# Substitutions in a minibinder against a bacterial DUF559 domain-containing protein

Target, a bacterial DUF559 domain-containing protein: MSASAIALQLFSKAGIPAVAEHKFHETRRWRFDYAWPRYRVALEVEGGVWTGGRHTRGKGFLGDVEKYNTAAAMGWRVLRCTPDTLLKFDTIKLIQATLAS

Starting minibinder: MLSEEEILEELKEAAEYLELVIEIIKENPDLNAGIDFEEFKKAIEELKKDPKNAFKYLYYYYKDLKESSSSKLFKAALDEIEEVRELLKELEKQ

This is the structural model for those sequences.
Amino acid sequence: MSASAIALQLFSKAGIPAVAEHKFHETRRWRFDYAWPRYRVALEVEGGVWTGGRHTRGKGFLGDVEKYNTAAAMGWRVLRCTPDTLLKFDTIKLIQATLAS
Amino acid sequence: MLSEEEILEELKEAAEYLELVIEIIKENPDLNAGIDFEEFKKAIEELKKDPKNAFKYLYYYYKDLKESSSSKLFKAALDEIEEVRELLKELEKQ
Repeated sequence: MSASAIALQLFSKAGIPAVAEHKFHETRRWRFDYAWPRYRVALEVEGGVWTGGRHTRGKGFLGDVEKYNTAAAMGWRVLRCTPDTLLKFDTIKLIQATLAS
Repeated sequence: MLSEEEILEELKEAAEYLELVIEIIKENPDLNAGIDFEEFKKAIEELKKDPKNAFKYLYYYYKDLKESSSSKLFKAALDEIEEVRELLKELEKQ
């Protein structure tokens, strides 16, 4: 079972079911790793192969800036974690606190 | 510095998280790292009932398994058990 599938199960069992790979923009191919669209909250997993590969390729960094600025302008609160923290209780507590605010 | 009530609430939440982890591992046997699910469940129930004595069970049981686990979920659970240990130390000072 992948870490993504485990995370979705964990979030669901914790009472905060997430939408994986959520498309938040009408025309751009931007997606959040996990989202709670009703609350406009998202969780992005940073680091590892994705961070190294994507951020070091130039376009990935500039695209990330535009993506997250656009999300903020649309009212999204984008949380960040790493692959090592994705499944930790602290991440669940952070999401729960954000959804309750 | 957390109050005694805040520490007890944190311990309750930690126990609930550990129960979720057990459920996922039970439903996905390929994640199993040699966990005795009945002993783990018993230890969590004791954590809720008698926090001061339950950590001895959790620590003793999982100390030997810590070096053999490769599952990210199981490692997250072990990290939370260490956080329970720190909370119990703080509770003893109260």

All structures are computed, and each gain, loss or preservation of binding is a prediction rather than a measurement.

## A14S and D36N

The A14S/D36N variant shows better predicted binding than the starting design. Binder residue 14, in helix 1, only grazes target Phe89 as either alanine or serine, and loop residue 36 has no stable target contact in either form. The contacts therefore do not explain the gain. Both substitutions are carried forward in the running best.

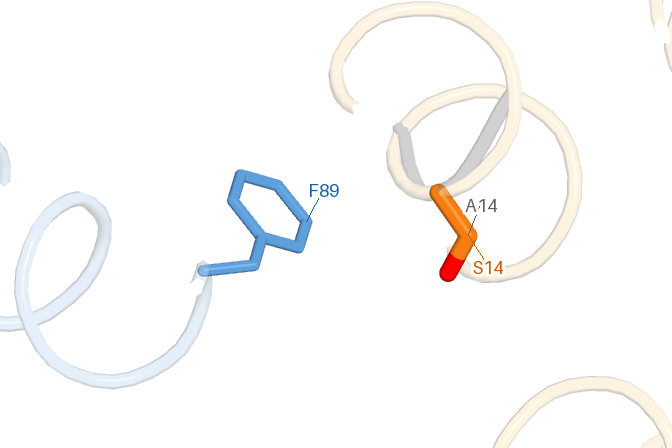
A14S beside target Phe89, with the old side chain in gray, the new one in orange and target residues in blue. Dashes in these pictures mark polar contacts in a single prediction; the text goes by what most predictions agree on, which may be fewer bonds.

## L31H and A76S

With L31H and A76S in place, the target is predicted to be engaged far worse than by the running best. Binder loop residue Leu31 rests against target Ile6, a contact that histidine loses. In helix 4, Ser76 lies against target Leu87 and Lys88 as alanine did. Binder Glu23 also stops packing against target Lys13. Both substitutions add polarity beside hydrophobic target residues, a plausible cost, and neither is retained.

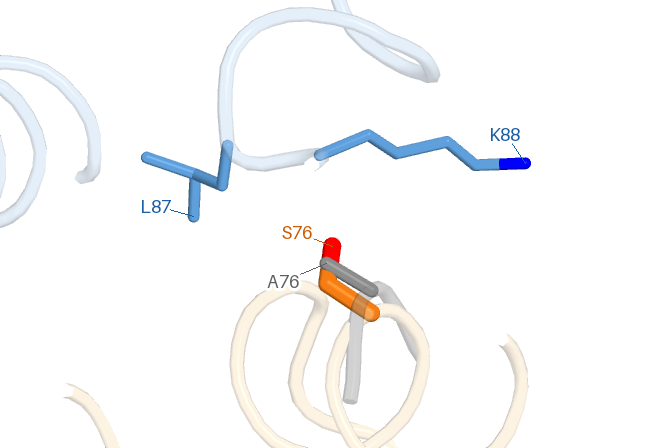
A76S with target Leu87 and Lys88.

## E13Y and L31I

The E13Y/L31I variant has been compared with the running best, and its predicted binding is about equivalent. Tyrosine replaces glutamate against target Phe89 at binder position 13 in helix 1, without evident reward for the aromatic pairing. Ile31 preserves the hydrophobic contact with target Ile6. The running best is unchanged.

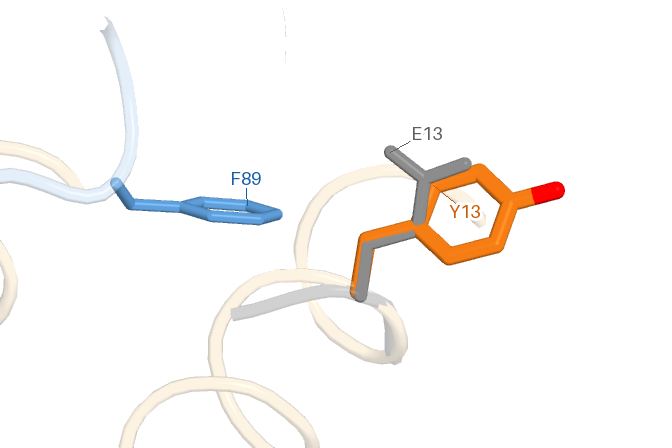
E13Y with target Phe89.

## A76V and E80Q

The A76V/E80Q variant shows far poorer predicted binding. Binder Val76 still meets target Leu87 and Lys88. Gln80, also in helix 4, stays against target Phe89 and removes a like-charge pairing with target Asp90. However, binder Tyr17 and Asp79 both lose contact with target Lys88, including the Asp79 salt bridge, although binder Glu13 gains one with target Lys93. The branched valine may crowd the target loop, but its effect is not isolated. The pair is discarded.

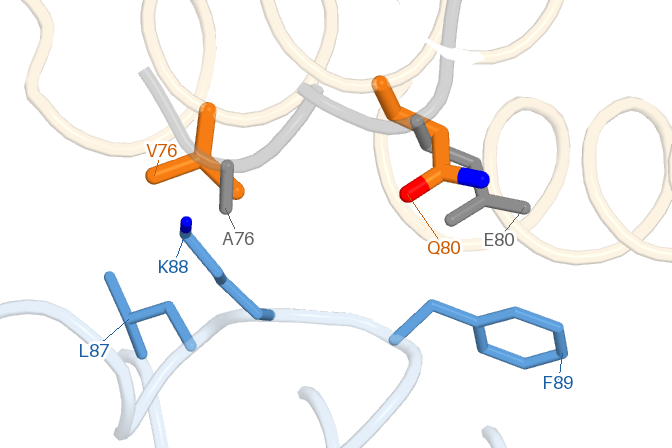
A76V and E80Q with target Leu87, Lys88 and Phe89.

## I24V

With I24V in place, the target is predicted to be engaged about as well as by the running best. The shorter side chain in binder helix 1 still reaches target Gln9, Leu10 and Lys13, although binder Tyr17 loses contact with target Leu10. A slightly smaller hydrophobic residue appears sufficient here. Ile24 is kept.

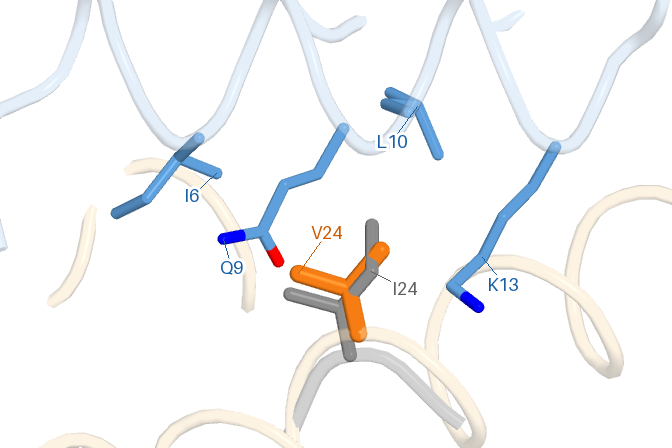
I24V with target Ile6, Gln9, Leu10 and Lys13.

## L20M and E27I

Assessed against the running best, the L20M/E27I variant has roughly equivalent predicted binding. Both positions lie in binder helix 1. Met20 covers target Lys13 and Ala14 as leucine did. Ile27 gives up the glutamate's salt bridge to target Lys13 and merely brushes target Gln9, while binder Asp79 stops packing against target Lys88. The position 27 salt bridge thus seems dispensable in this combination. Neither substitution is adopted.

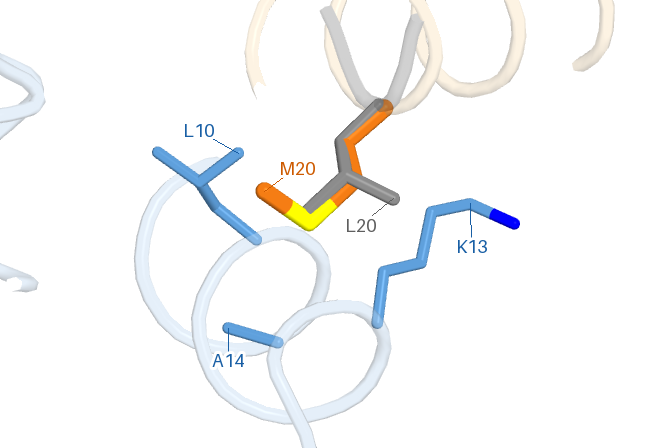
L20M with target Leu10, Lys13 and Ala14.

## L73I

The L73I variant shows essentially unchanged predicted binding. In binder helix 4, either isomer sits against target Ile6 and Leu87, suggesting that this hydrophobic patch tolerates a shift in side-chain branching. Leu73 remains.

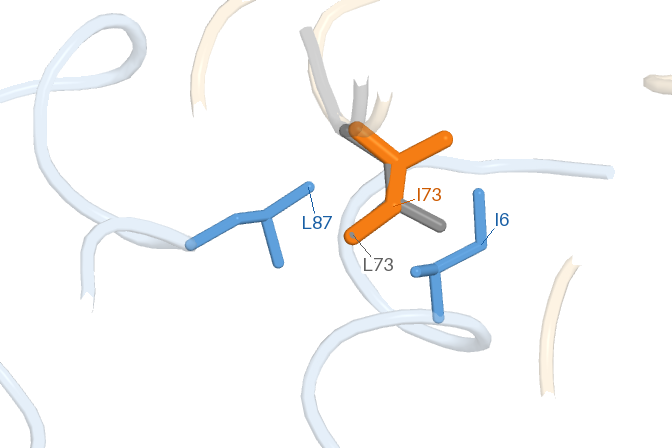
L73I with target Ile6 and Leu87.

## L31F

With L31F in place, predicted engagement of the target roughly matches that of the running best. Phenylalanine maintains the binder loop's contact with target Ile6 but finds no further partner. The site apparently accepts a larger nonpolar side chain without benefiting from it, and Leu31 stays.

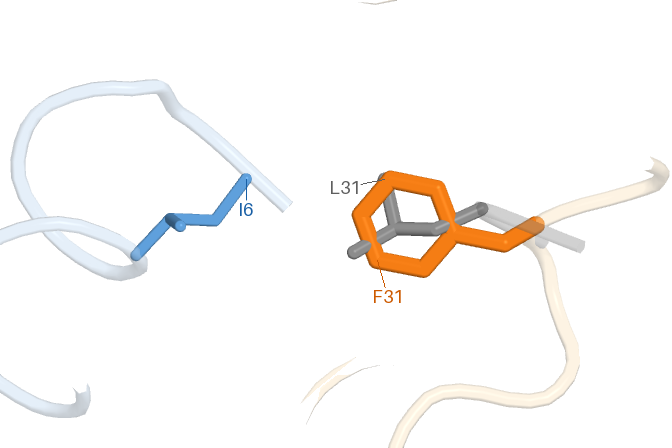
L31F with target Ile6.

## L20F and Y60D

The L20F/Y60D variant has been compared with the running best, and its predicted binding is similar. Binder Phe20, like leucine and methionine, lies against target Lys13 and Ala14, consistent with a surface that accepts several large hydrophobic shapes. Binder position 60, in helix 3, has no persistent target contact before or after. The running best stands.

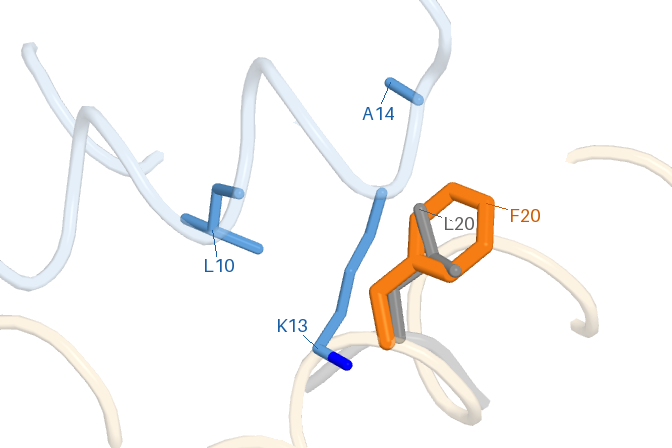
L20F with target Leu10, Lys13 and Ala14.

## N28H and K72F

The N28H/K72F variant shows little change in predicted binding. In the binder loop, His28 preserves the asparagine's contact with target Met1 and hydrogen bond to target Gln9, and also packs against Gln9. In helix 4, Phe72 trades the lysine's salt bridge to target Asp84 for packing against target Pro83 and Asp84. The added packing may offset the lost charge pair. Neither substitution is carried forward.

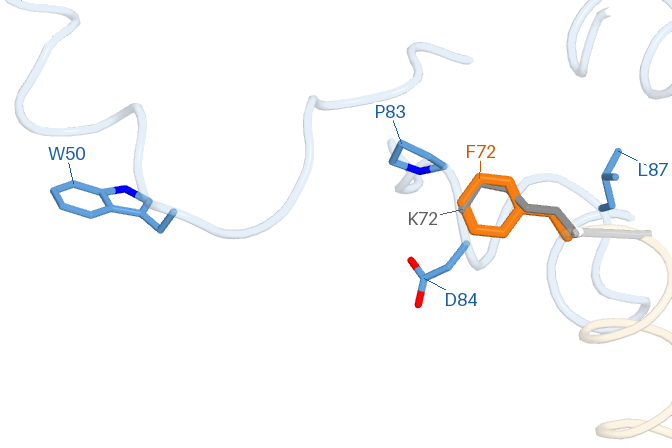
K72F with target Trp50, Pro83, Asp84 and Leu87.

## E13M and E27Y

With E13M and E27Y in place, the target is predicted to be engaged worse than by the running best. Binder Met13 retains contact with target Phe89. Tyr27 loses the salt bridge to target Lys13 and finds no stable replacement, and neighboring binder Asn28 loses its hydrogen bond to target Gln9. Disruption of these adjacent polar contacts may contribute, though position 13 cannot be excluded. Both glutamates are kept.

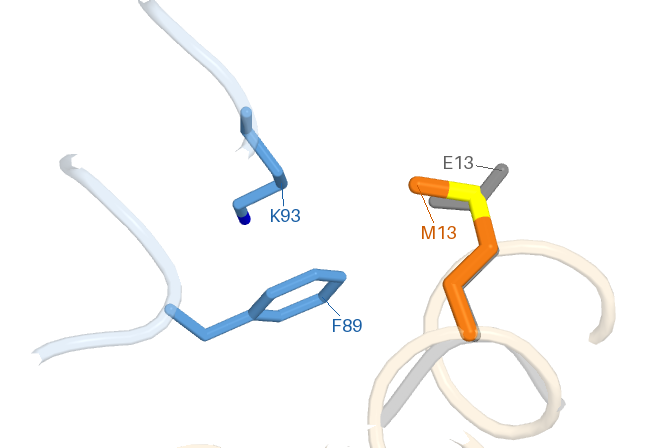
E13M with target Phe89 and Lys93.

## F37L

Set against the running best, the F37L variant is predicted to bind better. Binder position 37, in helix 2, makes no lasting target contact as either phenylalanine or leucine. An indirect effect on the binder's own packing is possible, but the contacts offer no explanation. This variant becomes the running best.

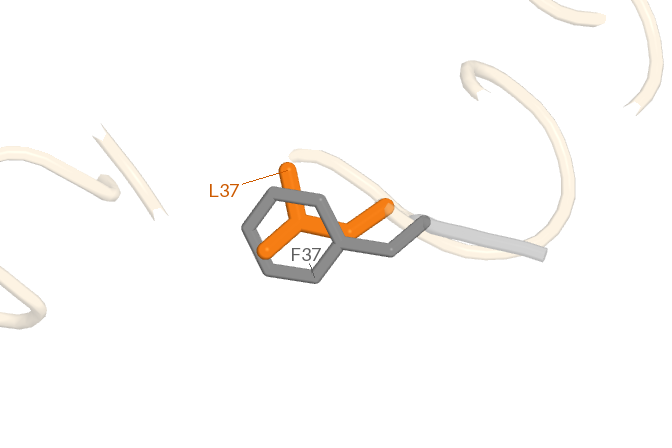
F37L, with no target residue close enough to be drawn.

## E13K and E23R

The E13K/E23R variant shows poorer predicted binding. The new lysine at binder position 13 still touches target Phe89. Arg23, also in helix 1, lies against target Lys13 but cannot form the salt bridge that glutamate made. Replacing two acids with bases probably suits this lysine-bearing target surface poorly. The pair is not retained.

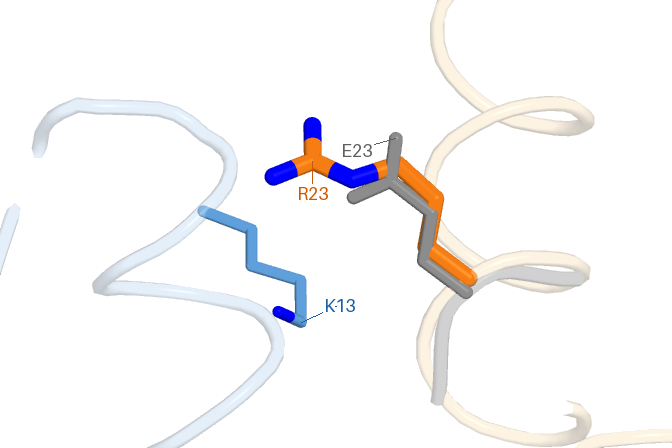
E23R with target Lys13.

## L20V and I24Q

With L20V and I24Q in place, the target is predicted to be engaged far worse than by the running best. Binder Leu20 here spans target Leu10, Lys13 and Ala14, whereas valine reaches only Lys13. Gln24 keeps the isoleucine's packing partners and adds hydrogen bonds to target Gln9 and the backbone of target Ile6. Binder Tyr17 loses target Leu10, and binder Glu23 loses its salt bridge. The new hydrogen bonds apparently cannot compensate for reduced hydrophobic coverage and the lost charge pair. Both substitutions are discarded.

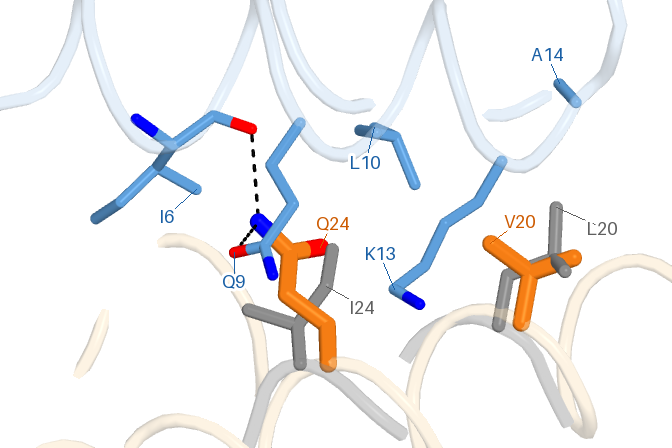
I24Q and L20V with target Ile6, Gln9, Leu10, Lys13 and Ala14.

## I25F and E80R

The I25F/E80R variant has been compared with the running best, and its predicted binding is better. Binder position 25, in helix 1, has no stable target contact in either form. Arg80 preserves packing against target Phe89 and turns the like-charge pairing with target Asp90 into a salt bridge. Binder Glu13 gains packing and a salt bridge with target Lys93, while binder Tyr17 loses target Leu10. Improved charge complementarity is a plausible cause, although Phe25 may contribute indirectly. Both substitutions enter the running best.

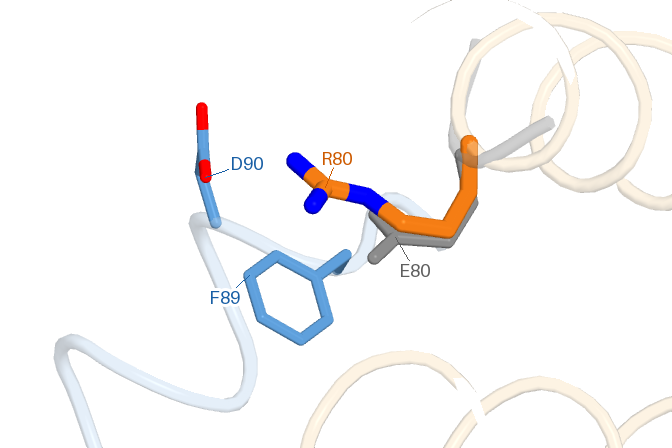
E80R with target Phe89 and Asp90.

## E27W

The E27W variant shows poorer predicted binding. Binder Trp27 forfeits the salt bridge to target Lys13 and forms no steady contact in return. Because the variant containing Ile27 lost the same bridge without an evident penalty, the bulky aromatic ring may be part of the problem, as it may be with Tyr27. Glu27 remains.

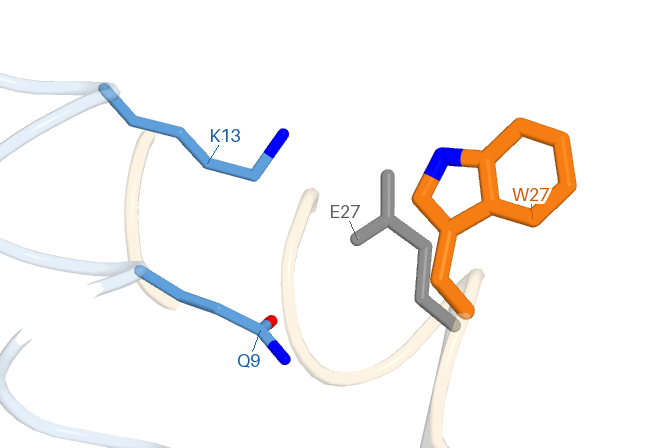
E27W with target Gln9 and Lys13.

## N36D and R80E

With the reversions N36D and R80E in place, the target is predicted to be engaged worse than by the running best. Binder position 36 still lacks a stable target contact. Glu80 touches target Phe89 but loses the salt bridge to target Asp90, and binder Glu13 separates from target Lys93. Contact with target Leu10 passes from binder Leu20 to Tyr17. The result fits a preference for arginine at position 80, though the change at 36 confounds it. Asn36 and Arg80 are kept.

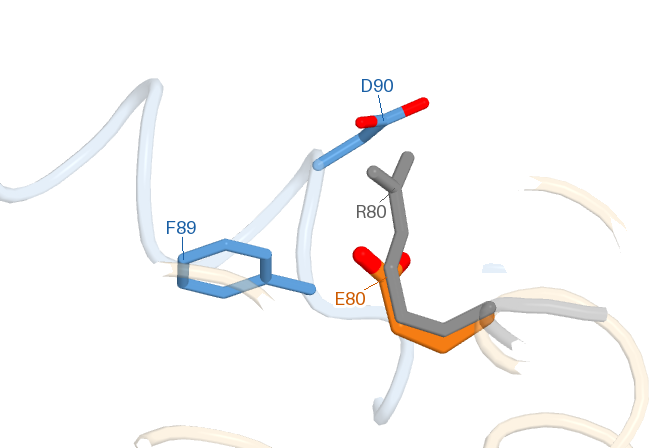
R80E with target Phe89 and Asp90.

## L18F and I24V

Assessed against the running best, the L18F/I24V variant has about equivalent predicted binding. Binder position 18, in helix 1, has no steady target contact either way. Val24 keeps target Leu10 and Lys13 and exchanges target Gln9 for Ile6, while binder Leu20 loses Leu10. Binder Glu83 comes close to the like-charged target Asp90, and the Arg80 salt bridge lapses, suggesting that this bridge alone does not account for the earlier gain. The running best is unchanged.

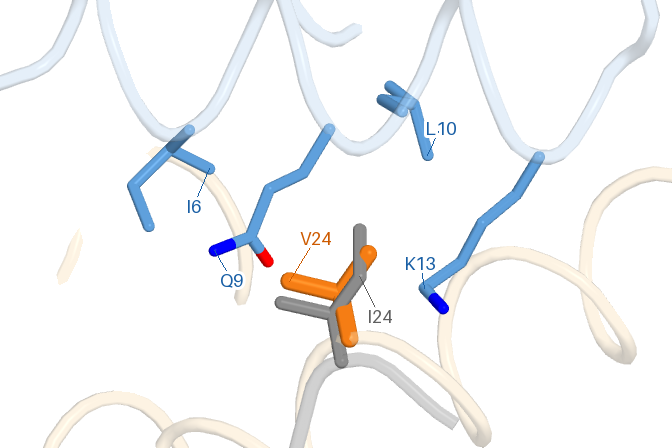
I24V with target Ile6, Gln9, Leu10 and Lys13.

## L31Y and R80M

The L31Y/R80M variant shows far poorer predicted binding. Binder Tyr31 maintains contact with target Ile6, and Met80 with target Phe89, but the salt bridges to target Asp90 and Lys93 both disappear. New packing of binder Tyr17 against target Leu10, and of binder Ile24 and Asn28 against target Ile6, does not compensate. The lost charge pairs may be responsible, as may the tyrosine hydroxyl at an otherwise hydrophobic position. Neither substitution is adopted.

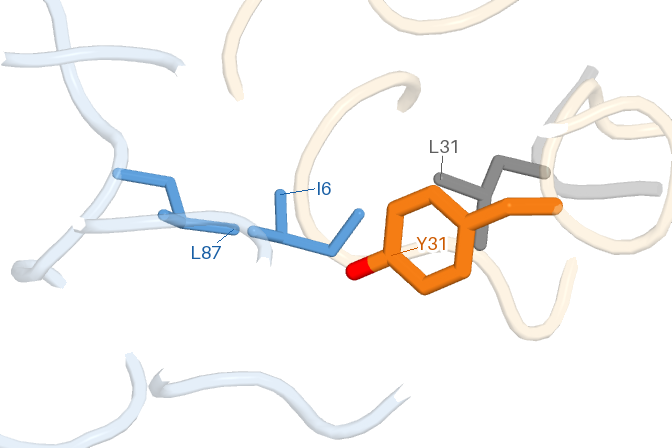
L31Y with target Ile6 and Leu87.

## Final design

The best design overall carries A14S, I25F, D36N, F37L and E80R. It is predicted to bind far better than the starting design, and its interface is modelled with confidence.

Final sequence: MLSEEEILEELKESAEYLELVIEIFKENPDLNAGINLEEFKKAIEELKKDPKNAFKYLYYYYKDLKESSSSKLFKAALDRIEEVRELLKELEKQ

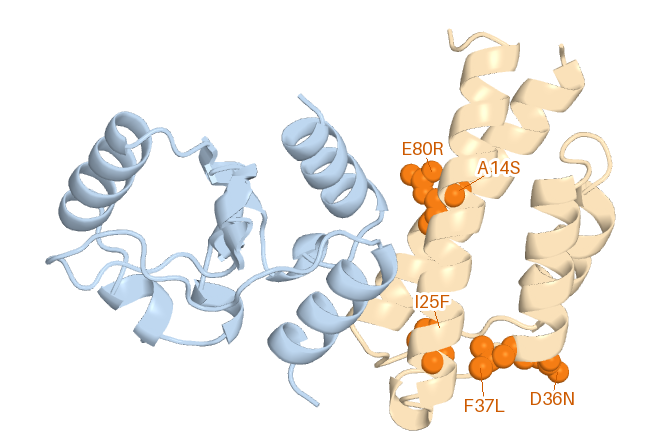
The final complex, with the target in pale blue, the binder in pale orange and side chains that differ from the start as orange spheres.

## What the predictions favor for this target

Binder helices 1 and 4 and the loop after helix 1 carry the modelled interface. Tyr17, which is never varied, packs against target Lys88, Phe89 and Ile92 and hydrogen-bonds to the backbone of target Leu87. Against target Ile6, Leu10, Ala14 and Leu87, the predictions favor hydrophobic binder residues: leucine, methionine or phenylalanine at 20, isoleucine or valine at 24, leucine, isoleucine or phenylalanine at 31, and leucine or isoleucine at 73. Alanine appears the safest choice at 76, facing target Leu87 and Lys88.

Around these contacts, the predictions favor complementary charges: binder Glu23 and Glu27 near target Lys13, binder Glu13 near target Lys93, and binder Arg80 near target Asp90. Position 28 suits a hydrogen-bonding partner for target Gln9, and position 72, beside target Asp84, accepts lysine or phenylalanine. Ser14, Phe25, Asn36 and Leu37 accompany predicted gains despite little or no target contact, and only Leu37 is tested alone.

The predictions disfavor bulky aromatics at binder position 27, bases at 13 and 23 together, and a shortened residue 20 combined with a polar residue 24. Histidine or tyrosine at 31, serine or valine at 76, and uncharged residues at 80 also warrant caution, although each appears only alongside another substitution.